# Shaping a minibinder against a GNAT acetyltransferase

An exposed β-strand poses a double chemical problem: its backbone needs hydrogen-bond partners, while the greasy side chains around it need cover. The target here, an acetyltransferase (GNAT) family protein from Eubacteriales, offers such a strand beside a helix that mixes hydrophobic and charged residues. All structures and binding outcomes below are computed, not measured.

Target sequence: MVLAAARNEADKRIGGSDMFQMRYLAESDKEYWYTLDKHLPEAEFIKKVTDKRGYIILDDEKPIGILRYNMFWDNTPFLTLIYIDFAYHKKGYGRKAMEFWENEMFMVKAL

Starting binder: GKRRIYVYFLVIGDDEEDFREYREELEERLNERFPDADFKVGIEFLDPDDDEDADERAERIAEEVRREYA

In silico complex, binder last:
Amino acid sequence: MVLAAARNEADKRIGGSDMFQMRYLAESDKEYWYTLDKHLPEAEFIKKVTDKRGYIILDDEKPIGILRYNMFWDNTPFLTLIYIDFAYHKKGYGRKAMEFWENEMFMVKAL
Amino acid sequence: GKRRIYVYFLVIGDDEEDFREYREELEERLNERFPDADFKVGIEFLDPDDDEDADERAERIAEEVRREYA
Repeated sequence: MVLAAARNEADKRIGGSDMFQMRYLAESDKEYWYTLDKHLPEAEFIKKVTDKRGYIILDDEKPIGILRYNMFWDNTPFLTLIYIDFAYHKKGYGRKAMEFWENEMFMVKAL
Repeated sequence: GKRRIYVYFLVIGDDEEDFREYREELEERLNERFPDADFKVGIEFLDPDDDEDADERAERIAEEVRREYA
């Protein structure tokens, strides 16, 4: 009886999409980036692009959030900021981004 | 002695309910994988409706870490 049988109500739940992705931030992402990370100085945005220290978070090729990090010399933490778009809050995307970053930075070769 | 390495996540738009004991598990995995270092992992979940700017919180975390090395 469902008119749009291809529409899957499970897609509205967190487990409905297998297309979680992260990609490097590009300058063309500036408008989207600043809908979320409103206070980042433009010079720092450019550095994140140039140094590959920024990412766009995607689900099914749709932007859903951002990630950026700083790496400092001794006595400075690795600080990673993850900002999920309002429409996608409380769906576990922050956890997936943390797990991606862990694997990207620390675990890829060891496993 | 071992180098202390701090790893902090500031997460906006999710909360602790979607994150089991990930902080402790990550810290353990890092220390087992890299025994020449002493990792400390922190994770904070920020409410986008709070007044605190994430950059201001990050600066305070960095300052707290620097003081621990002093």

The 70-residue binder pairs its first strand with the target's strand and lays its first helix against the target's helix. Each trial modifies the reference, the best design so far, and its substitutions carry forward only if predicted binding improves. Target residues are labelled as such; all others are the binder's.

## The helical contacts and their margins

Trial 1 changes L to M at position 26, against target E102; F to W at position 39, on the second strand, grazing target F106; and D to E at position 51, a loop site with no steady partner. Predicted binding is stronger, and this becomes the reference. M26 and W39 both pack on target F106, so better burial of that ring is a plausible reason, although no substitution is tested alone.

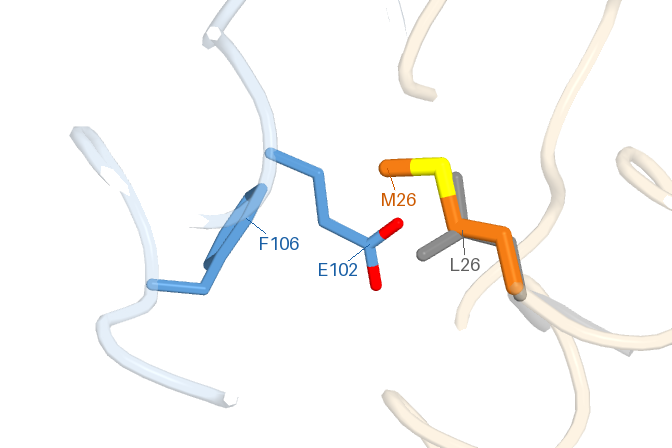
L to M at position 26 beside target E102 and F106, with the old side chain gray, the new one orange and target residues blue. Here and below, any dashes link polar atoms that lie close in one sampled model; the text counts only contacts that most of the models share.

Trial 2 changes I to W at position 12, a strand residue resting on target Y83; Y to L at position 22, which touches target R95, M98, E99 and E102; and E to R at position 25, near target R95. The design underperforms badly in silico, and no reliable bound structure emerges. Crowding at the strand, loss of the tyrosine's hydrogen bonds and charge repulsion are all possible causes.

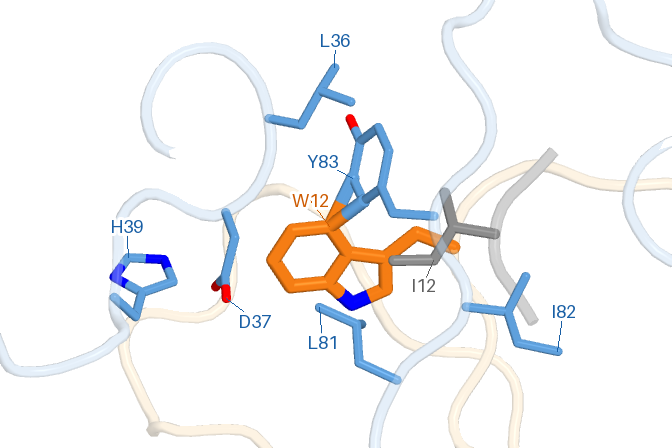
I to W at position 12, near target L81, I82 and Y83.

Trial 3 changes R to S at position 4, skimming target N75; R to Q at position 33, skimming target M107 and V108; and D to E at position 55, on the second helix without a steady contact. Predicted binding is weaker. E55 gains a salt bridge to target R68, so the contacts do not explain the decline.

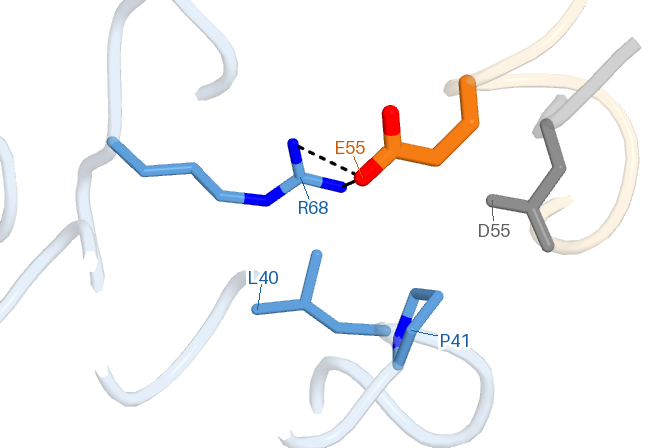
D to E at position 55 near target L40, P41 and R68, with the old binder overlaid on the new pose.

Trial 4 changes M to R at position 26, packed on target E102 and F106, and A to V at position 70, the free chain end. Predicted binding is much weaker, and the binder cannot be placed with confidence. A charged group probably suits the hydrophobic cluster around target F106 poorly, even with a glutamate nearby.

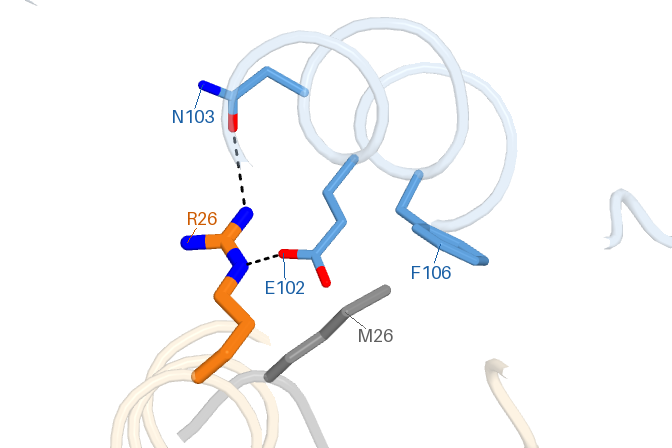
M to R at position 26, near target E102, N103 and F106.

## The paired strand and its surroundings

Trial 5 alters two loops: D to E at position 14, hydrogen-bonded to the backbone of target Y93 and G94, and E to W at position 51, which lacks a partner. Predicted binding is essentially unchanged. E14 keeps those bonds, and W51 lies on target D37, K38, H39 and Y83. Extra contact need not bring a benefit.

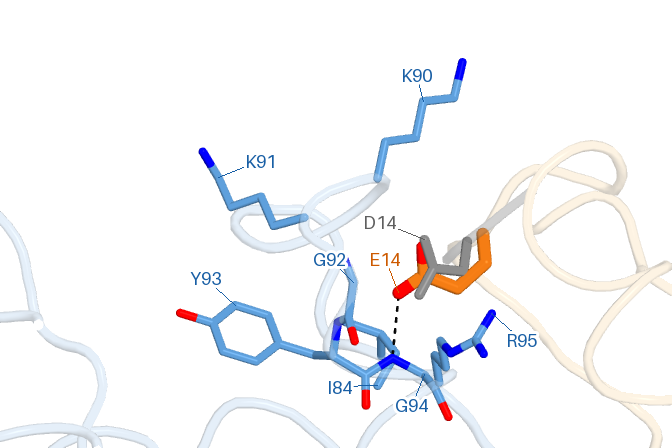
D to E at position 14, beside target G92, Y93 and G94.

Trial 6 changes I to R at position 5, on target P77, and F to L at position 19, on target G94, R95 and M98. The pair outperforms the reference in silico and is kept. L19 retains the same partners, R5 has no steady one, and A54 now meets target L81. The smaller leucine may let the helices settle together, but its effect is not isolated.

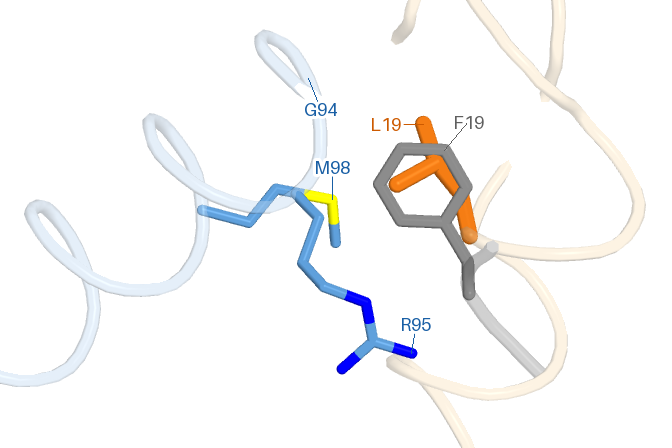
F to L at position 19, against target G94, R95 and M98.

Trial 7 changes D to E at position 55, now salt-bridged to target R68, and I to R at position 61, which has no lasting contact. The design performs about the same in silico. E55 adds a bridge to target K48 but also approaches target E44, so attraction and repulsion may cancel.

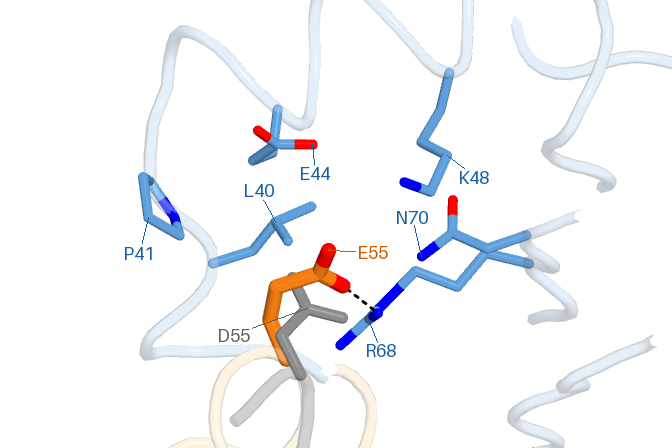
D to E at position 55, among target E44, K48 and R68.

Trial 8 changes Y to H at position 8, backbone-paired with target F78 and T80, and L to Q at position 10, paired with target T80 and I82 and packed on target L81. Predicted binding is stronger, and both carry forward. Both backbones now bond to target L79, H8 packs on target F78, and Q10 also bonds to the backbone of target T80. The rearranged pairing may seat the strand better.

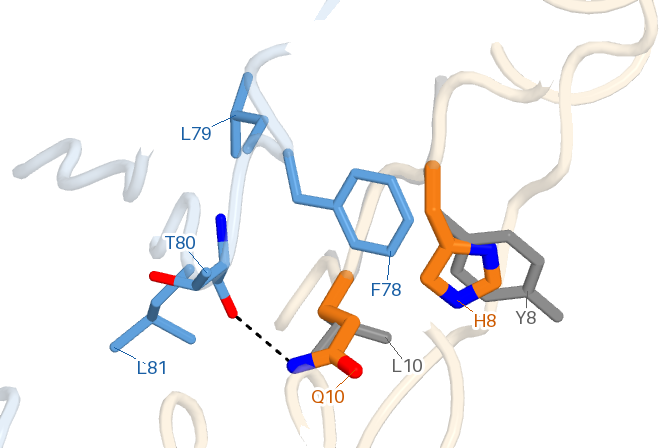
Y to H at position 8 and L to Q at position 10, along target F78 through L81.

Trial 9 changes R to Q at position 33, here touching target L111, and E to R at position 51, on target H39. Little changes in predicted binding. Q33 shifts to target V108 and R51 keeps the same partner, suggesting that neither charge is critical.

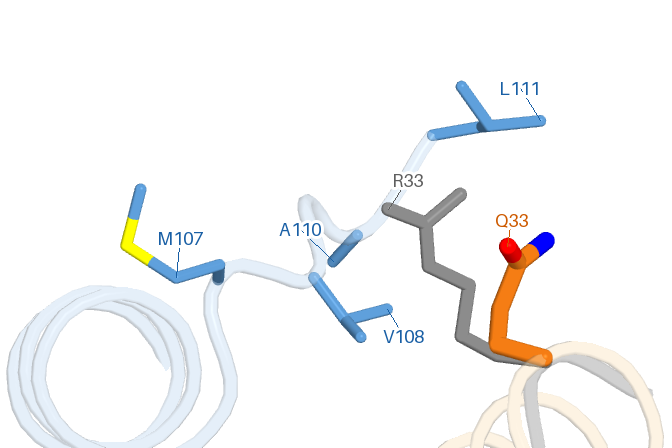
R to Q at position 33, near target V108 and L111.

Trial 10 changes F to I at position 9, on target L79, M98 and W101, and I to V at position 12, on target L81 and Y83. This design outperforms in silico and becomes the reference. I9 gives up target W101 and V12 gives up target L81, while the backbone bonds persist. Compact β-branched residues favor strands and may fit more easily here.

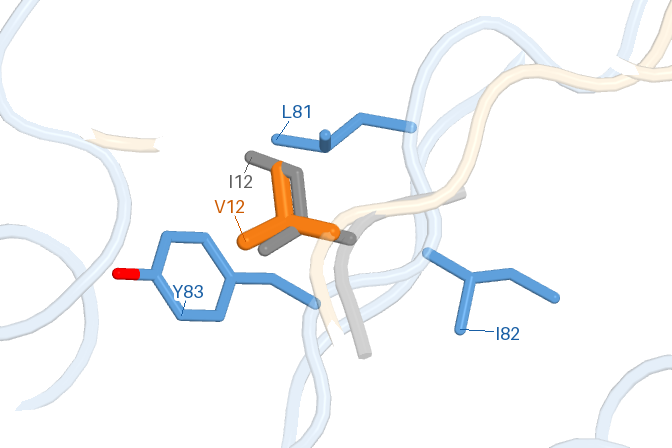
I to V at position 12, beside target L81, I82 and Y83.

## The helices flanking the strand

Trial 11 changes R to K at position 33, at the fringe of target M107 and V108, and A to S at position 54, on target L81. Predicted binding holds level. K33 bonds to the backbone of target M107, and S54 to target R68 and T80. These hydrogen bonds may merely replace ones made with water.

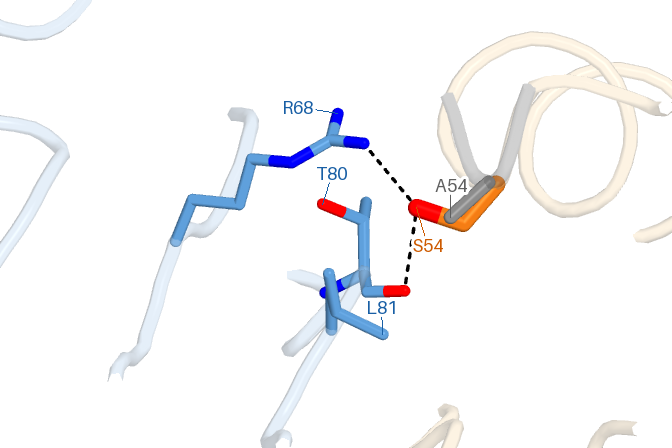
A to S at position 54, near target R68, T80 and L81.

Trial 12 changes L to I at position 30, on target F106, and D to Q at position 50, whose backbone bonds to target H39. The result roughly matches the reference in silico. Both contacts survive, as is reasonable for a similar hydrophobe and a bond that needs no side chain.

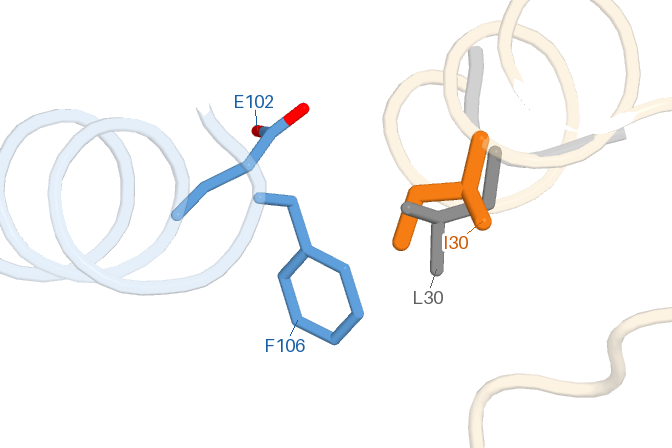
L to I at position 30, near target E102 and F106.

Trial 13 alters the second helix: A to T at position 58, on target F72 and T80; A to W at position 62, on target F72 and F78; and R to L at position 66, on target W73. It underperforms in silico. T58 trades target T80 for F78, W62 trades target F72 for W73, and L66 keeps its partner. The alanines may allow a closer approach to this aromatic surface.

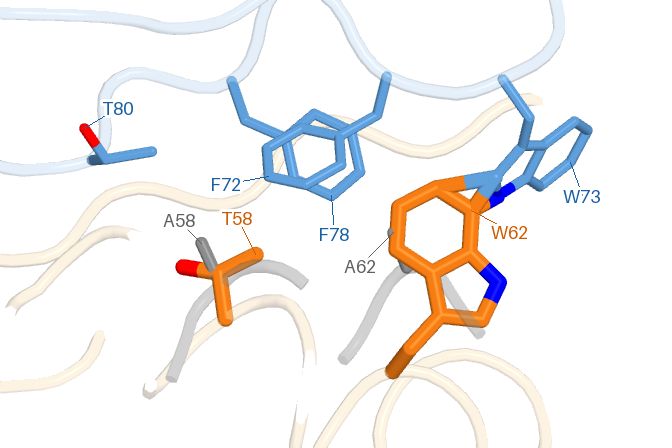
A to T at position 58 and A to W at position 62, facing target F72, W73 and F78.

Trial 14 alters the first helix: D to S at position 18, salt-bridged to target R95; L to Y at position 30, on target F106; and R to A at position 33, grazing target M107 and V108. Predicted binding is far weaker. The salt bridge disappears, and although Y30 bonds to target E102, F34 and W39 both lose target F106. Lost charge pairing and a disrupted cluster could each contribute.

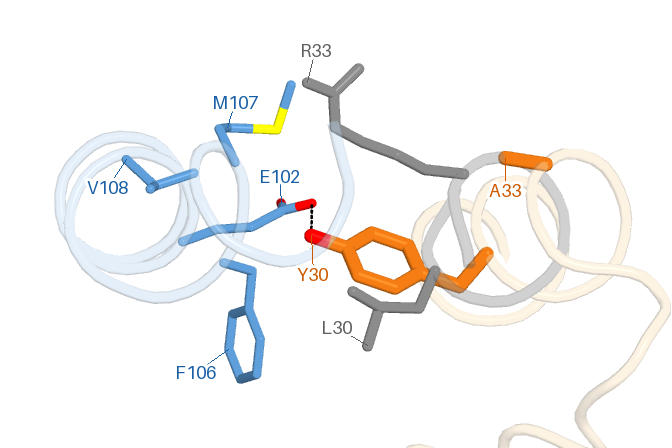
L to Y at position 30 and R to A at position 33, near target E102, F106 and M107.

## Side chains along the strand

Trial 15 changes Q to K at position 10, bonded to the backbone of target L79, T80 and I82, and M to I at position 26, on target E102 and F106. The design underperforms by a wide margin in silico. K10 loses the bond to target T80, and neither I26 nor V7 reaches target F106. A partly buried charge, a less covered ring, or both may be responsible.

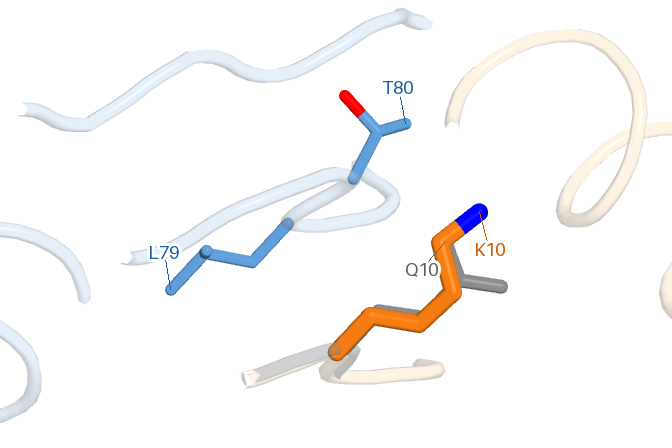
Q to K at position 10, beside target L79 and T80.

Trial 16 changes H to M at position 8, on target F78; R to Y at position 33, close to target M107; and L to M at position 46, a loop residue brushing target L81. Predicted binding weakens. M8 keeps the histidine's contacts, Y33 packs on target M107 and M46 stays marginal, leaving no clear structural explanation.

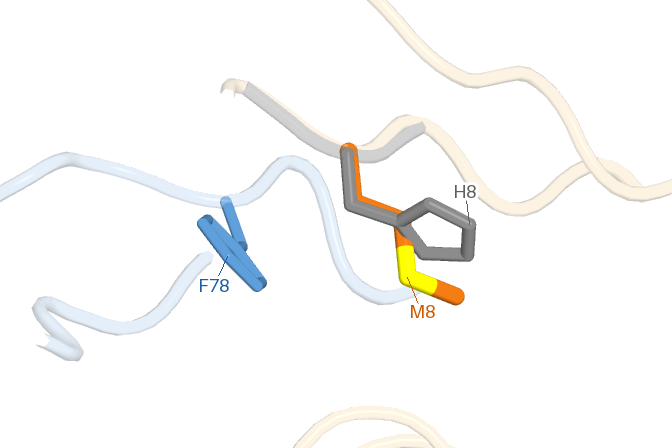
H to M at position 8, against target F78.

Trial 17 changes Q to L at position 10, bonded to target L79, T80 and I82, and A to P at position 54, on target L81. There is no appreciable change in silico. L10 preserves the strand pairing and packs on target T80, while P54 keeps the alanine's contact. Glutamine's side-chain bond therefore seems dispensable, hinting that histidine mattered in trial 8.

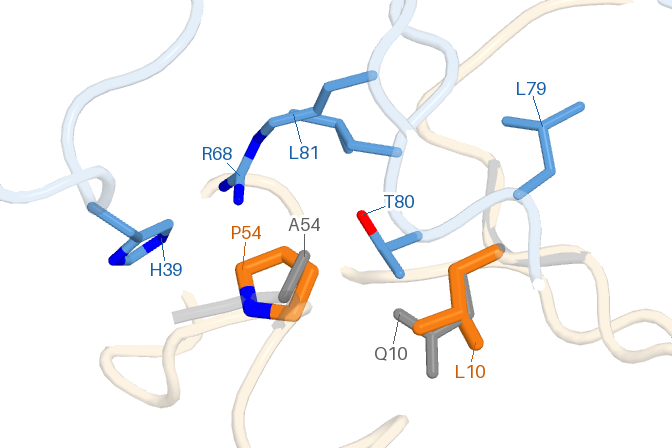
Q to L at position 10 and A to P at position 54, near target L79, T80 and L81.

Trial 18 changes V to R at position 7, on target W101 and F106; H to M at position 8, on target F78; and V to Y at position 12, backbone-paired with target I82 and I84. The combination underperforms in silico. R7 leaves target W101, Y12 loses the bond to target I84, and M26 slips off target F106. Larger side chains may pry the strand out of position.

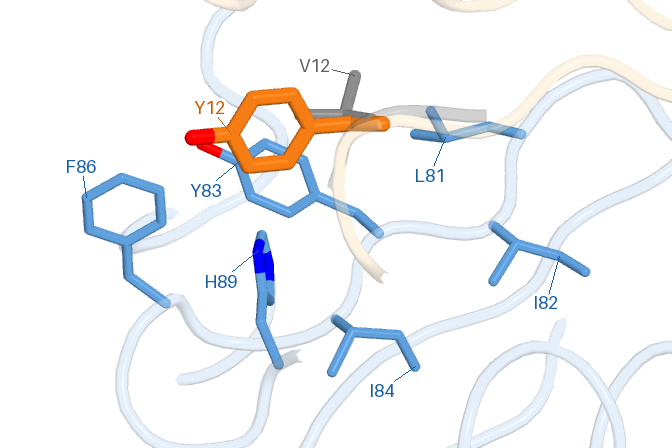
V to Y at position 12, near target Y83, I84 and H89.

Trial 19 changes I to M at position 9, on target L79 and M98; Q to W at position 10, bonded to target L79, T80 and I82; and F to M at position 34, on target F106. Predicted binding is weaker. Both methionines retain the old partners and W10 packs on target F78 and T80, but Y6 loses target F78 and D14 loses target I84. The bulky indole may unsettle neighboring packing.

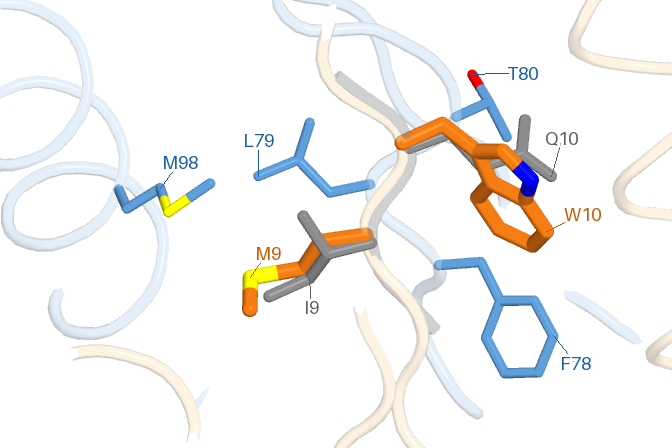
I to M at position 9 and Q to W at position 10, near target F78, L79, T80 and M98.

## The whole interface

The best design comes from trial 10 and includes the substitutions of trials 1, 6 and 8. Its modelled interface is confident, and its predicted binding is far stronger than the starting binder's.

Final binder: GKRRRYVHIQVVGDDEEDLREYREEMEERLNERFPDADWKVGIEFLDPDDEEDADERAERIAEEVRREYA

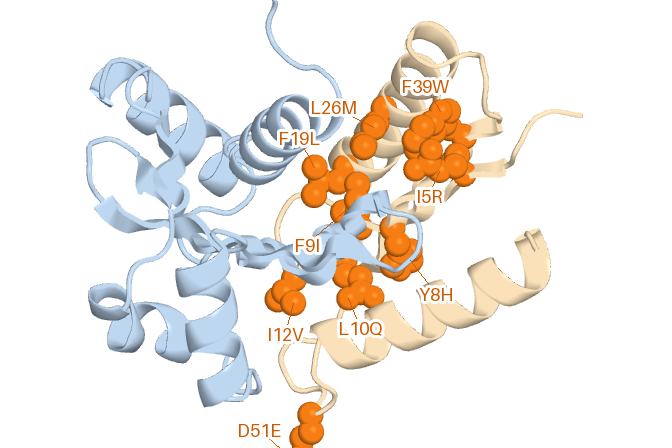
The final complex, with the target pale blue, the binder pale orange and side chains that differ from the start as orange spheres.

The predictions favor a strand whose backbone at positions 8, 10 and 12 pairs with target L79, I82 and I84. It carries compact hydrophobes at 7, 9 and 12, histidine at 8, and glutamine or leucine at 10. They also favor enclosing target F106 with V7, M26, L30, F34 and W39, and covering target M98 with I9, L19 and Y22. Alanines at 58 and 62 lie against target F72, while complementary charges line the rim: D18 with target R95, R29 with target E102, and D55 with target K48 and R68.

Because substitutions come in groups, the warnings are inferences. The predictions disfavor positive charge at 7, 10 or 26, large aromatics at 10, 12, 30 or 62, and removal of D18 or Y22. Extra contacts at peripheral positions such as 33 and 51 bring little predicted gain.